# Nanobody swaps against an Actinomadura carbohydrate-binding protein

Target, a carbohydrate-binding protein from Actinomadura (possibly one domain of it): MAGASGSWLKFADAALGSSTGRVTARVAGTSATTIEVRLDRPDGPRAGTLTVPSTADDYTYKEITAPLTGARGDRDVYLVFKGETRLSTLSLTP

Starting nanobody, numbered sequentially along the chain: DVQLVESGGGLVQPGGSLRLSCAYSGSSFRLYRVDWYRQAPGKERELVAGIYSRDPTYADSTNYADSVKGRFTISRDSAKNTVYLQMNSLKPEDTAVYYCNALLAGSLTARAYWGQGTQVTVSS

Backbone model:
């Protein structure tokens, strides 16, 4: 799954609990980029940033992870793509 | 569990049309994005078209490979949990197995799923 620059995925009313401490994703793509984790709005408070490496091709996946801060309660959570990348899984975990 | 099922493939003459369907099931998931890919024998799987929605207040966004622009149209029927690929003006070069790839989300996870594929053959 490829994400275009400036697009996002939304988890509406995500139940983050007392703390959701990490974001983990499996990604592929030939250009390095980032995915920002934003709360409440696509331009809202940034809880974390995934550093997305380039991979050998669009079908070679790597697992990446990043810490989150301030991710608690019931919140809309936005994953904002800053470039093209392919996403096979993504999870928010304690 | 989630299932994606492609259908609508078949044999068609050059210049003909087919409509592919990608139907998904899974009552607790929201659809974020569907891409159609194709793979001809001996070639790498390539992206053909994609459709995604940011949220309920935005119209769906689409993209297309240059080789299919103007001939293929991707669309979504949310009531039927189905994404379509309308393929017009088909050429022998469009012959391939077509796969849908859907990014579906639960409450704290998102996962891309692949269908098993549907064969499209354009034969003169």
């Amino acid at each position: 799954m490829a994400g275009a620059s400036g697009s996002w995925l939304k988890f509406a009313d995500a139940a983050l609990g007392s703390s959701t401490g990490r974001v983990t994703a499996r990604v592929a793509g030939t250009s390095a980029t980032t995915i920002e984790v934003r709360l409440d709005r696509p331009d809202g408070p940034r809880a974390g940033t995934l550093t997305v490496p380039s991979t050998a091709d669009d079908y070679t996946y790597k697992e990446i992870t990043a810490p989150l801060t301030g991710a608690r309660g019931d919140r809309d959570v936005y994953l904002v793509f800053k470039g093209e990348t392919r996403l096979s899984t993504l999870s928010l975990t304690p | 569990d989630v299932q994606l099922v492609e259908s609508g493939g078949g044999l068609v003459q050059p210049g003909g049309s087919l409509r592919l369907s990608c139907a998904y099931s899974g009552s607790s998931f929201r659809l974020y994005r569907v891409d159609w890919y194709r793979q001809a024998p001996g070639k790498e799987r390539e992206l053909v078209a994609g459709i995604y929605s940011r949220d309920p207040t935005y119209a769906d966004s689409t993209n297309y490979a240059d080789s299919v622009k103007g001939r293929f149209t991707i669309s979504r029927d949310s009531a039927k949990n189905t994404v379509y690929l309308q393929m017009n003006s088909l050429k022998p070069e469009d012959t391939a197995v077509y796969y849908c790839n859907a990014l579906l989300a639960g409450s704290l996870t998102a996962r891309a799923y692949w269908g098993q594929g549907t064969q499209v053959t354009v034969s003169s």

All structures here are computed, and every effect on binding is a prediction drawn from them.

## Y52A and L103R

Binder Y52, in CDR2, rests on target S7, and binder L103, in CDR3, lies against target L9 and L87. The mutant ranks far worse than the starting design and has no reliable pose. A charge between leucines may be costly, as may losing the ring at 52.

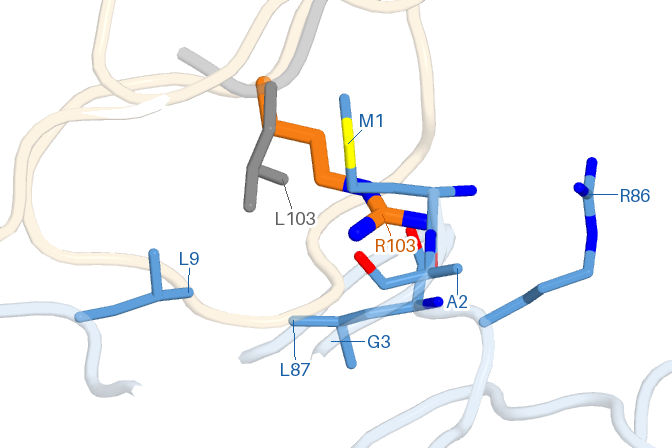
L103R overlaid on the earlier pose near target L9, R86 and L87, with the old side chain gray, the new one orange and target residues blue. Only one of the repeated predictions is pictured each time, with dashes for its possible hydrogen bonds; the text follows the consensus of the predictions, so the two can differ.

## L103W, A105D and A112L

Within CDR3, L103 touches target L9 and L87, A105 grazes target F11, and A112 makes a backbone hydrogen bond with target S88. Computed binding drops steeply. No dependable complex emerges, so crowding by the larger residues and a charge beside F11 are only possible causes.

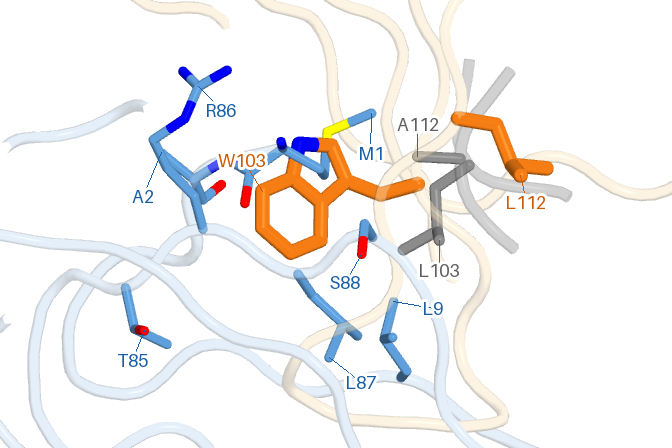
A112L and L103W overlaid on the earlier pose near target L9, L87 and S88.

## Y52T and L103Y

These swaps again replace the binder residues against target S7 (Y52) and target L9 and L87 (L103). The mutant falls far behind in the prediction, its placement uncertain. Position 103 may have little room for a ring, though the swap at 52 could also be responsible.

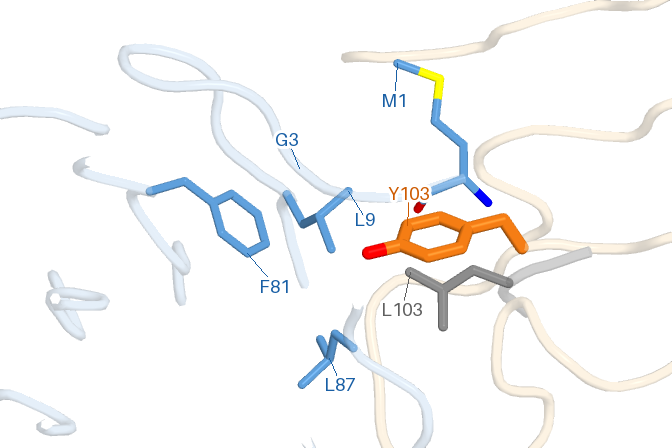
L103Y with target L9, F81 and L87.

## R33K, L108Y and A110G

R33, in CDR1, skims target residues M1 to A4. In CDR3, L108 contacts target A14 and L92, and the backbones of L108 and A110 bond to target L92 and L90, respectively. The mutant ranks much worse, without a trustworthy pose. A flexible glycine or bulky tyrosine could disturb this strand pairing.

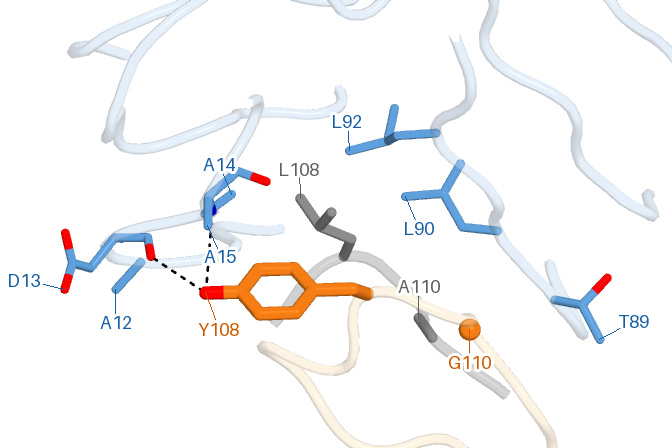
L108Y and A110G with target A14, L90 and L92.

## Y32F

Y32, in CDR1, sits against target L9. With this swap alone, computed binding goes up, and the mutant becomes the current lead. F32 keeps L9 and adds target K10 and F11, although binder R54 loses its bond to target G6 and binder L103 eases off target L87. Removing the hydroxyl probably suits the ring to these largely nonpolar surroundings.

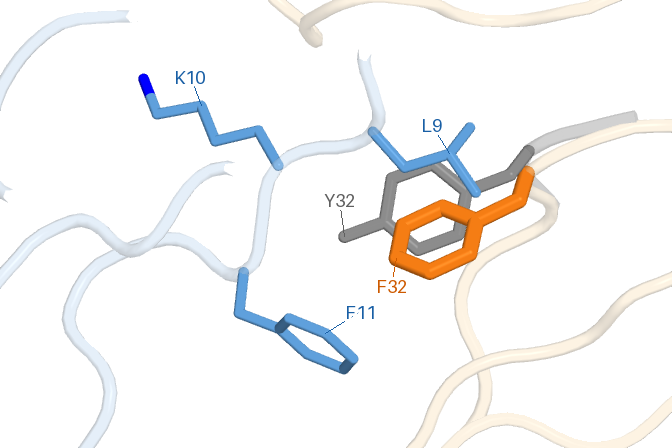
Y32F with target L9, K10 and F11.

## S107R

S107, in CDR3, only brushes target F11 and A14. The prediction is essentially unchanged, so the current lead stays. Arginine makes the same faint contacts, suggesting that this side chain points mostly toward solvent.

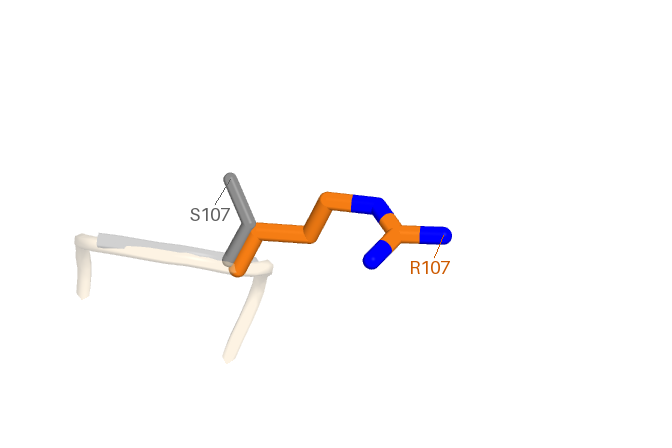
S107R, with no target residue near enough to be drawn.

## R54M and A105V

R54, in CDR2, leans on target W8, and binder A105 on target F11. The mutant ranks level with the current lead and is not kept. M54 adds target S7 and a backbone hydrogen bond to W8, while V105 adds target L9. These gains may be offset as binder F32 leaves target K10 and F11 and binder Y37 leaves target R86.

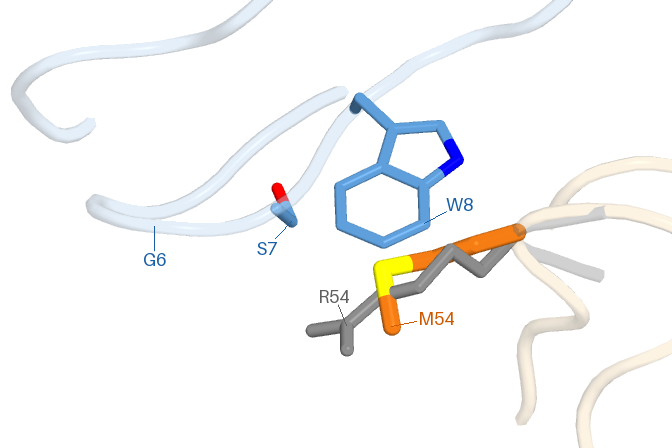
R54M with target G6, S7 and W8.

## R33Y and R54P

In the current lead, R33 touches target M1 and bonds to the backbone of target A2, while R54 lies on target W8. The pair comes out ahead in the prediction and is carried forward.

Y33 covers M1 and A2, and P54 keeps W8 while gaining a backbone hydrogen bond with target K10. Binder D35 bonds to the M1 backbone, though binder Y37 loses target R86. Proline may hold CDR2 in a suitable shape, but its effect cannot be separated from the tyrosine's.

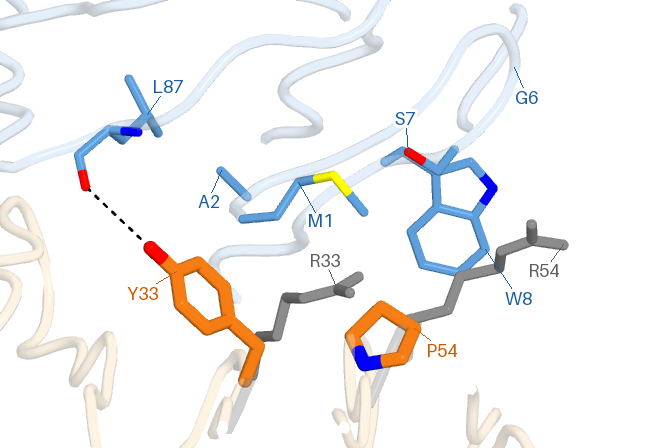
R54P and R33Y with target M1, A2 and W8.

## Y58H and A105F

Y58, in CDR2, rests against target W8, while binder A105 just reaches target F11. Computed binding goes down sharply. H58 has no lasting target contact. F105 meets target L9 and F11, but binder F32 loses target K10 and F11, and binder Y33 loses target A2. Weaker packing around W8 and crowding of CDR1 are both plausible.

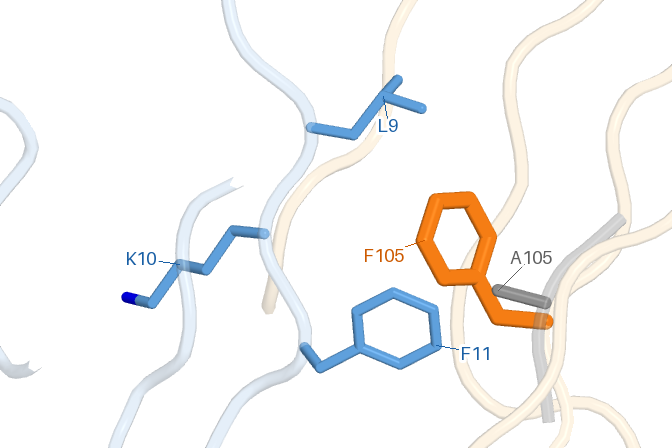
A105F with target L9, K10 and F11.

## Y52I, L103M and A105V

Binder Y52 now touches target S7 and L9 and bonds to the target W8 backbone. Binder L103 only grazes target L9 and L87, and A105 grazes target F11. The mutant ranks better and becomes the current lead.

I52 contacts target M1, M103 lies along target L87, S88 and T89, and V105 meets L9 and F11. Binder F32 trades target K10 and F11 for W8 and F81. Binder Y37 gains target Y59, while binder D55 loses a salt bridge to K10. The gain probably reflects joint repacking, since A105V brought no benefit alongside R54M.

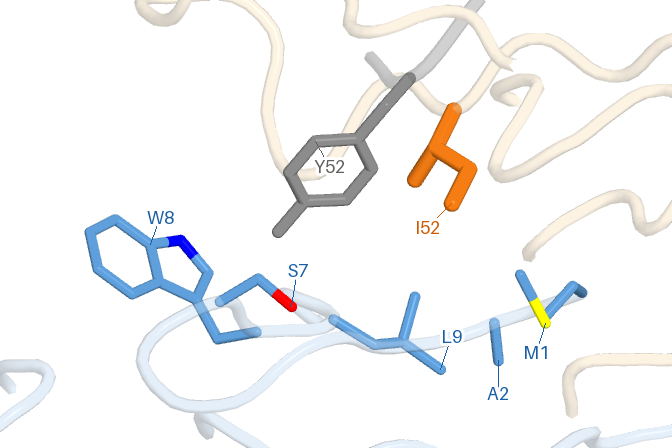
Y52I with target M1, S7, W8 and L9.

## Y33R, P54R and M103L

These swaps restore starting residues. Y33 touches target M1 and bonds to the target L87 backbone, P54 engages target W8 and K10, and M103 spans target L87 to T89. The mutant comes out behind in the prediction and is dropped.

R33 retains only M1, R54 touches target S7 and W8 without the K10 backbone bond, and L103 makes only glancing contacts. Binder D55 exchanges its hydrogen bond to W8 for packing. The lost bonds and looser CDR3 fit may all contribute.

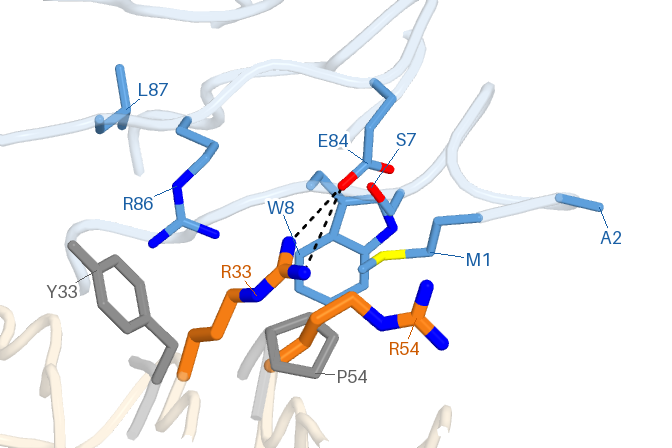
Y33R and P54R with target M1, S7, W8 and L87.

## Y33P, P54S and L108K

Binder Y33 engages target M1 and L87, P54 engages target W8 and K10, and L108 nestles against target A14 and L92. The mutant ranks far worse.

P33 touches target M1 and L9 without the L87 bond, S54 loses the K10 bond, and K108 keeps L92 but loses A14. Binder F32 also leaves target W8 and L9, and binder R30 releases the K10 backbone. New contacts, including a salt bridge from binder D55 to K10, apparently cannot make up for a disturbed CDR1.

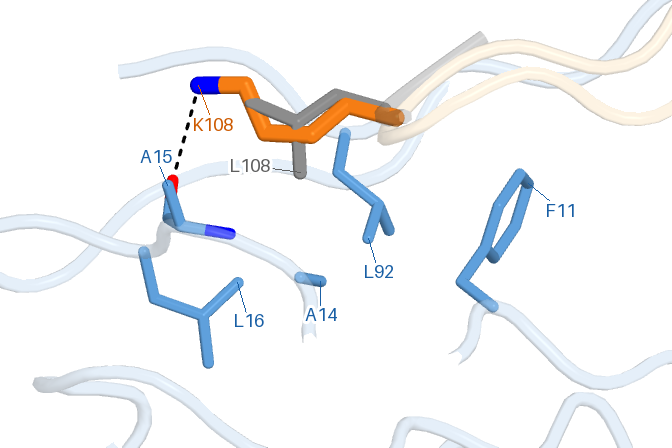
L108K with target A14, L16 and L92.

## V34A, T57N and R111T

V34, in CDR1, and T57, in CDR2, have no persistent target contact, while R111, in CDR3, lies on target T89. Computed binding goes up, and all three swaps join the current lead.

A34 remains out of contact, N57 brushes target K10, and T111 lightly touches target S88 and T89. These contacts explain little. The benefit may be indirect, as binder D55 now lies against target W8 and forms a salt bridge with K10.

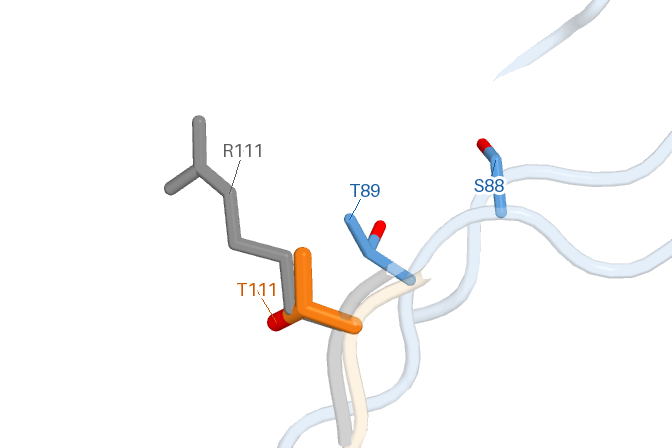
R111T with target S88 and T89.

## V105N

Binder V105 sits against target L9 and F11. With this single swap, the mutant ranks worse and is set aside. N105 barely reaches F11, and binder F32 shifts from target A2, W8 and F81 back to K10 and F11. A polar amide probably fits this hydrophobic patch poorly, and valine may also help position F32.

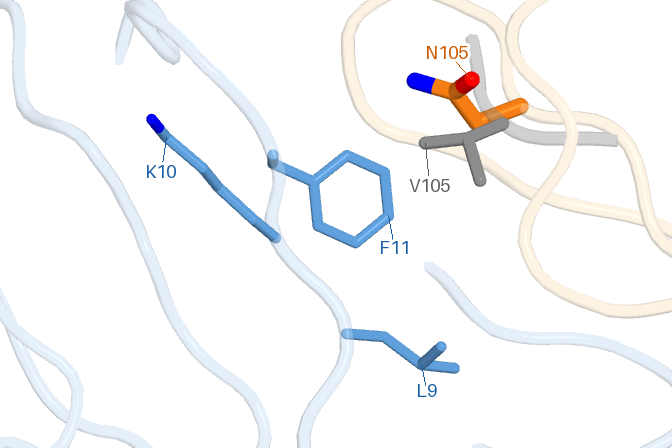
V105N with target L9, K10 and F11.

## D55Y and Y58W

In CDR2, D55 touches target W8 and K10, with a hydrogen bond to the first and a salt bridge to the second. Y58 also rests on W8. Computed binding goes down, so the current lead stands.

Y55 touches target K10 and A12 but makes neither polar link, W58 stays on W8, and binder P54 loses its backbone bond with K10. These losses likely outweigh new contacts from binder D35 and T109 to target M1 and S91.

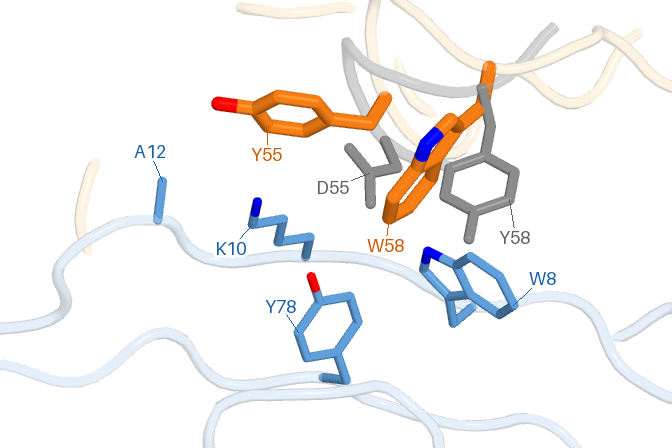
D55Y and Y58W with target W8, K10 and A12.

## Y33R and L108I

Binder Y33 covers target M1 and A2 and bonds to the target L87 backbone, while binder L108 contacts target A14 and L92. The mutant comes out behind in the prediction and is not kept.

R33 keeps M1 and A2 but bonds to A2 instead of L87. I108 holds L92 but loses A14, perhaps because it branches closer to the backbone, and binder M103 loses target T89. Either swap could account for the decline.

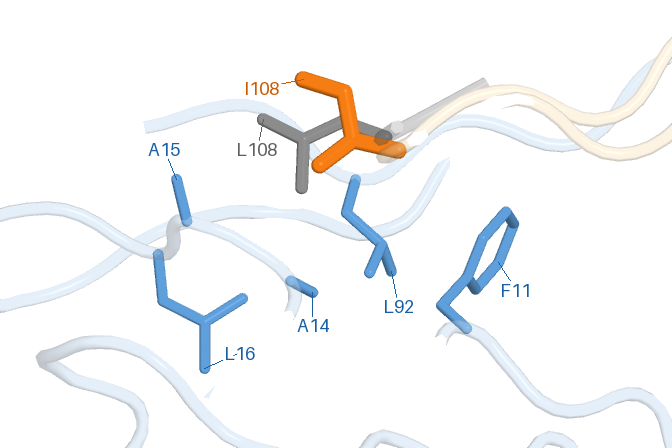
L108I with target A14, L16 and L92.

## Final design

The best design carries Y32F, R33Y, V34A, Y52I, R54P, T57N, L103M, A105V and R111T. Its predicted binding is far better than the starting nanobody's, and its modelled interface is confident.

Final sequence: DVQLVESGGGLVQPGGSLRLSCAYSGSSFRLFYADWYRQAPGKERELVAGIISPDPNYADSTNYADSVKGRFTISRDSAKNTVYLQMNSLKPEDTAVYYCNAMLVGSLTATAYWGQGTQVTVSS

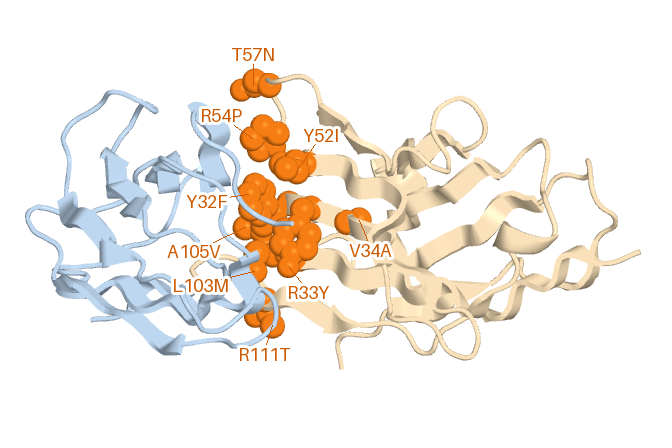
The final complex, with the target pale blue, the binder pale orange and side chains that differ from the start as orange spheres.

## What the predictions favor

The predictions favor nonpolar cover for target W8, L9, F11 and F81. Phenylalanine at binder position 32 and valine at 105 supply it, and these have the clearest support, since single swaps favor them over tyrosine and asparagine, respectively.

Other preferences rest on combined swaps and are less certain. Around target W8 and K10, the models favor proline at binder 54, aspartate at 55 and tyrosine at 58, with binder R30 bonding to the K10 backbone. Tyrosine at binder 33 links target M1 and A2 to L87.

Binder L108, A110 and A112 pair through their backbones with target L92, L90 and S88 throughout the comparison of first and final designs. Alongside this strand, the predictions favor flexible, nonpolar methionine at binder 103 and a leucine at 108 that reaches target A14.

The models argue against a polar residue at binder 105 and, more tentatively, against rings or charge at 103, a ring at 105, replacing L108, or giving up the D55 salt bridge. A longer side chain at 107 brings no predicted gain.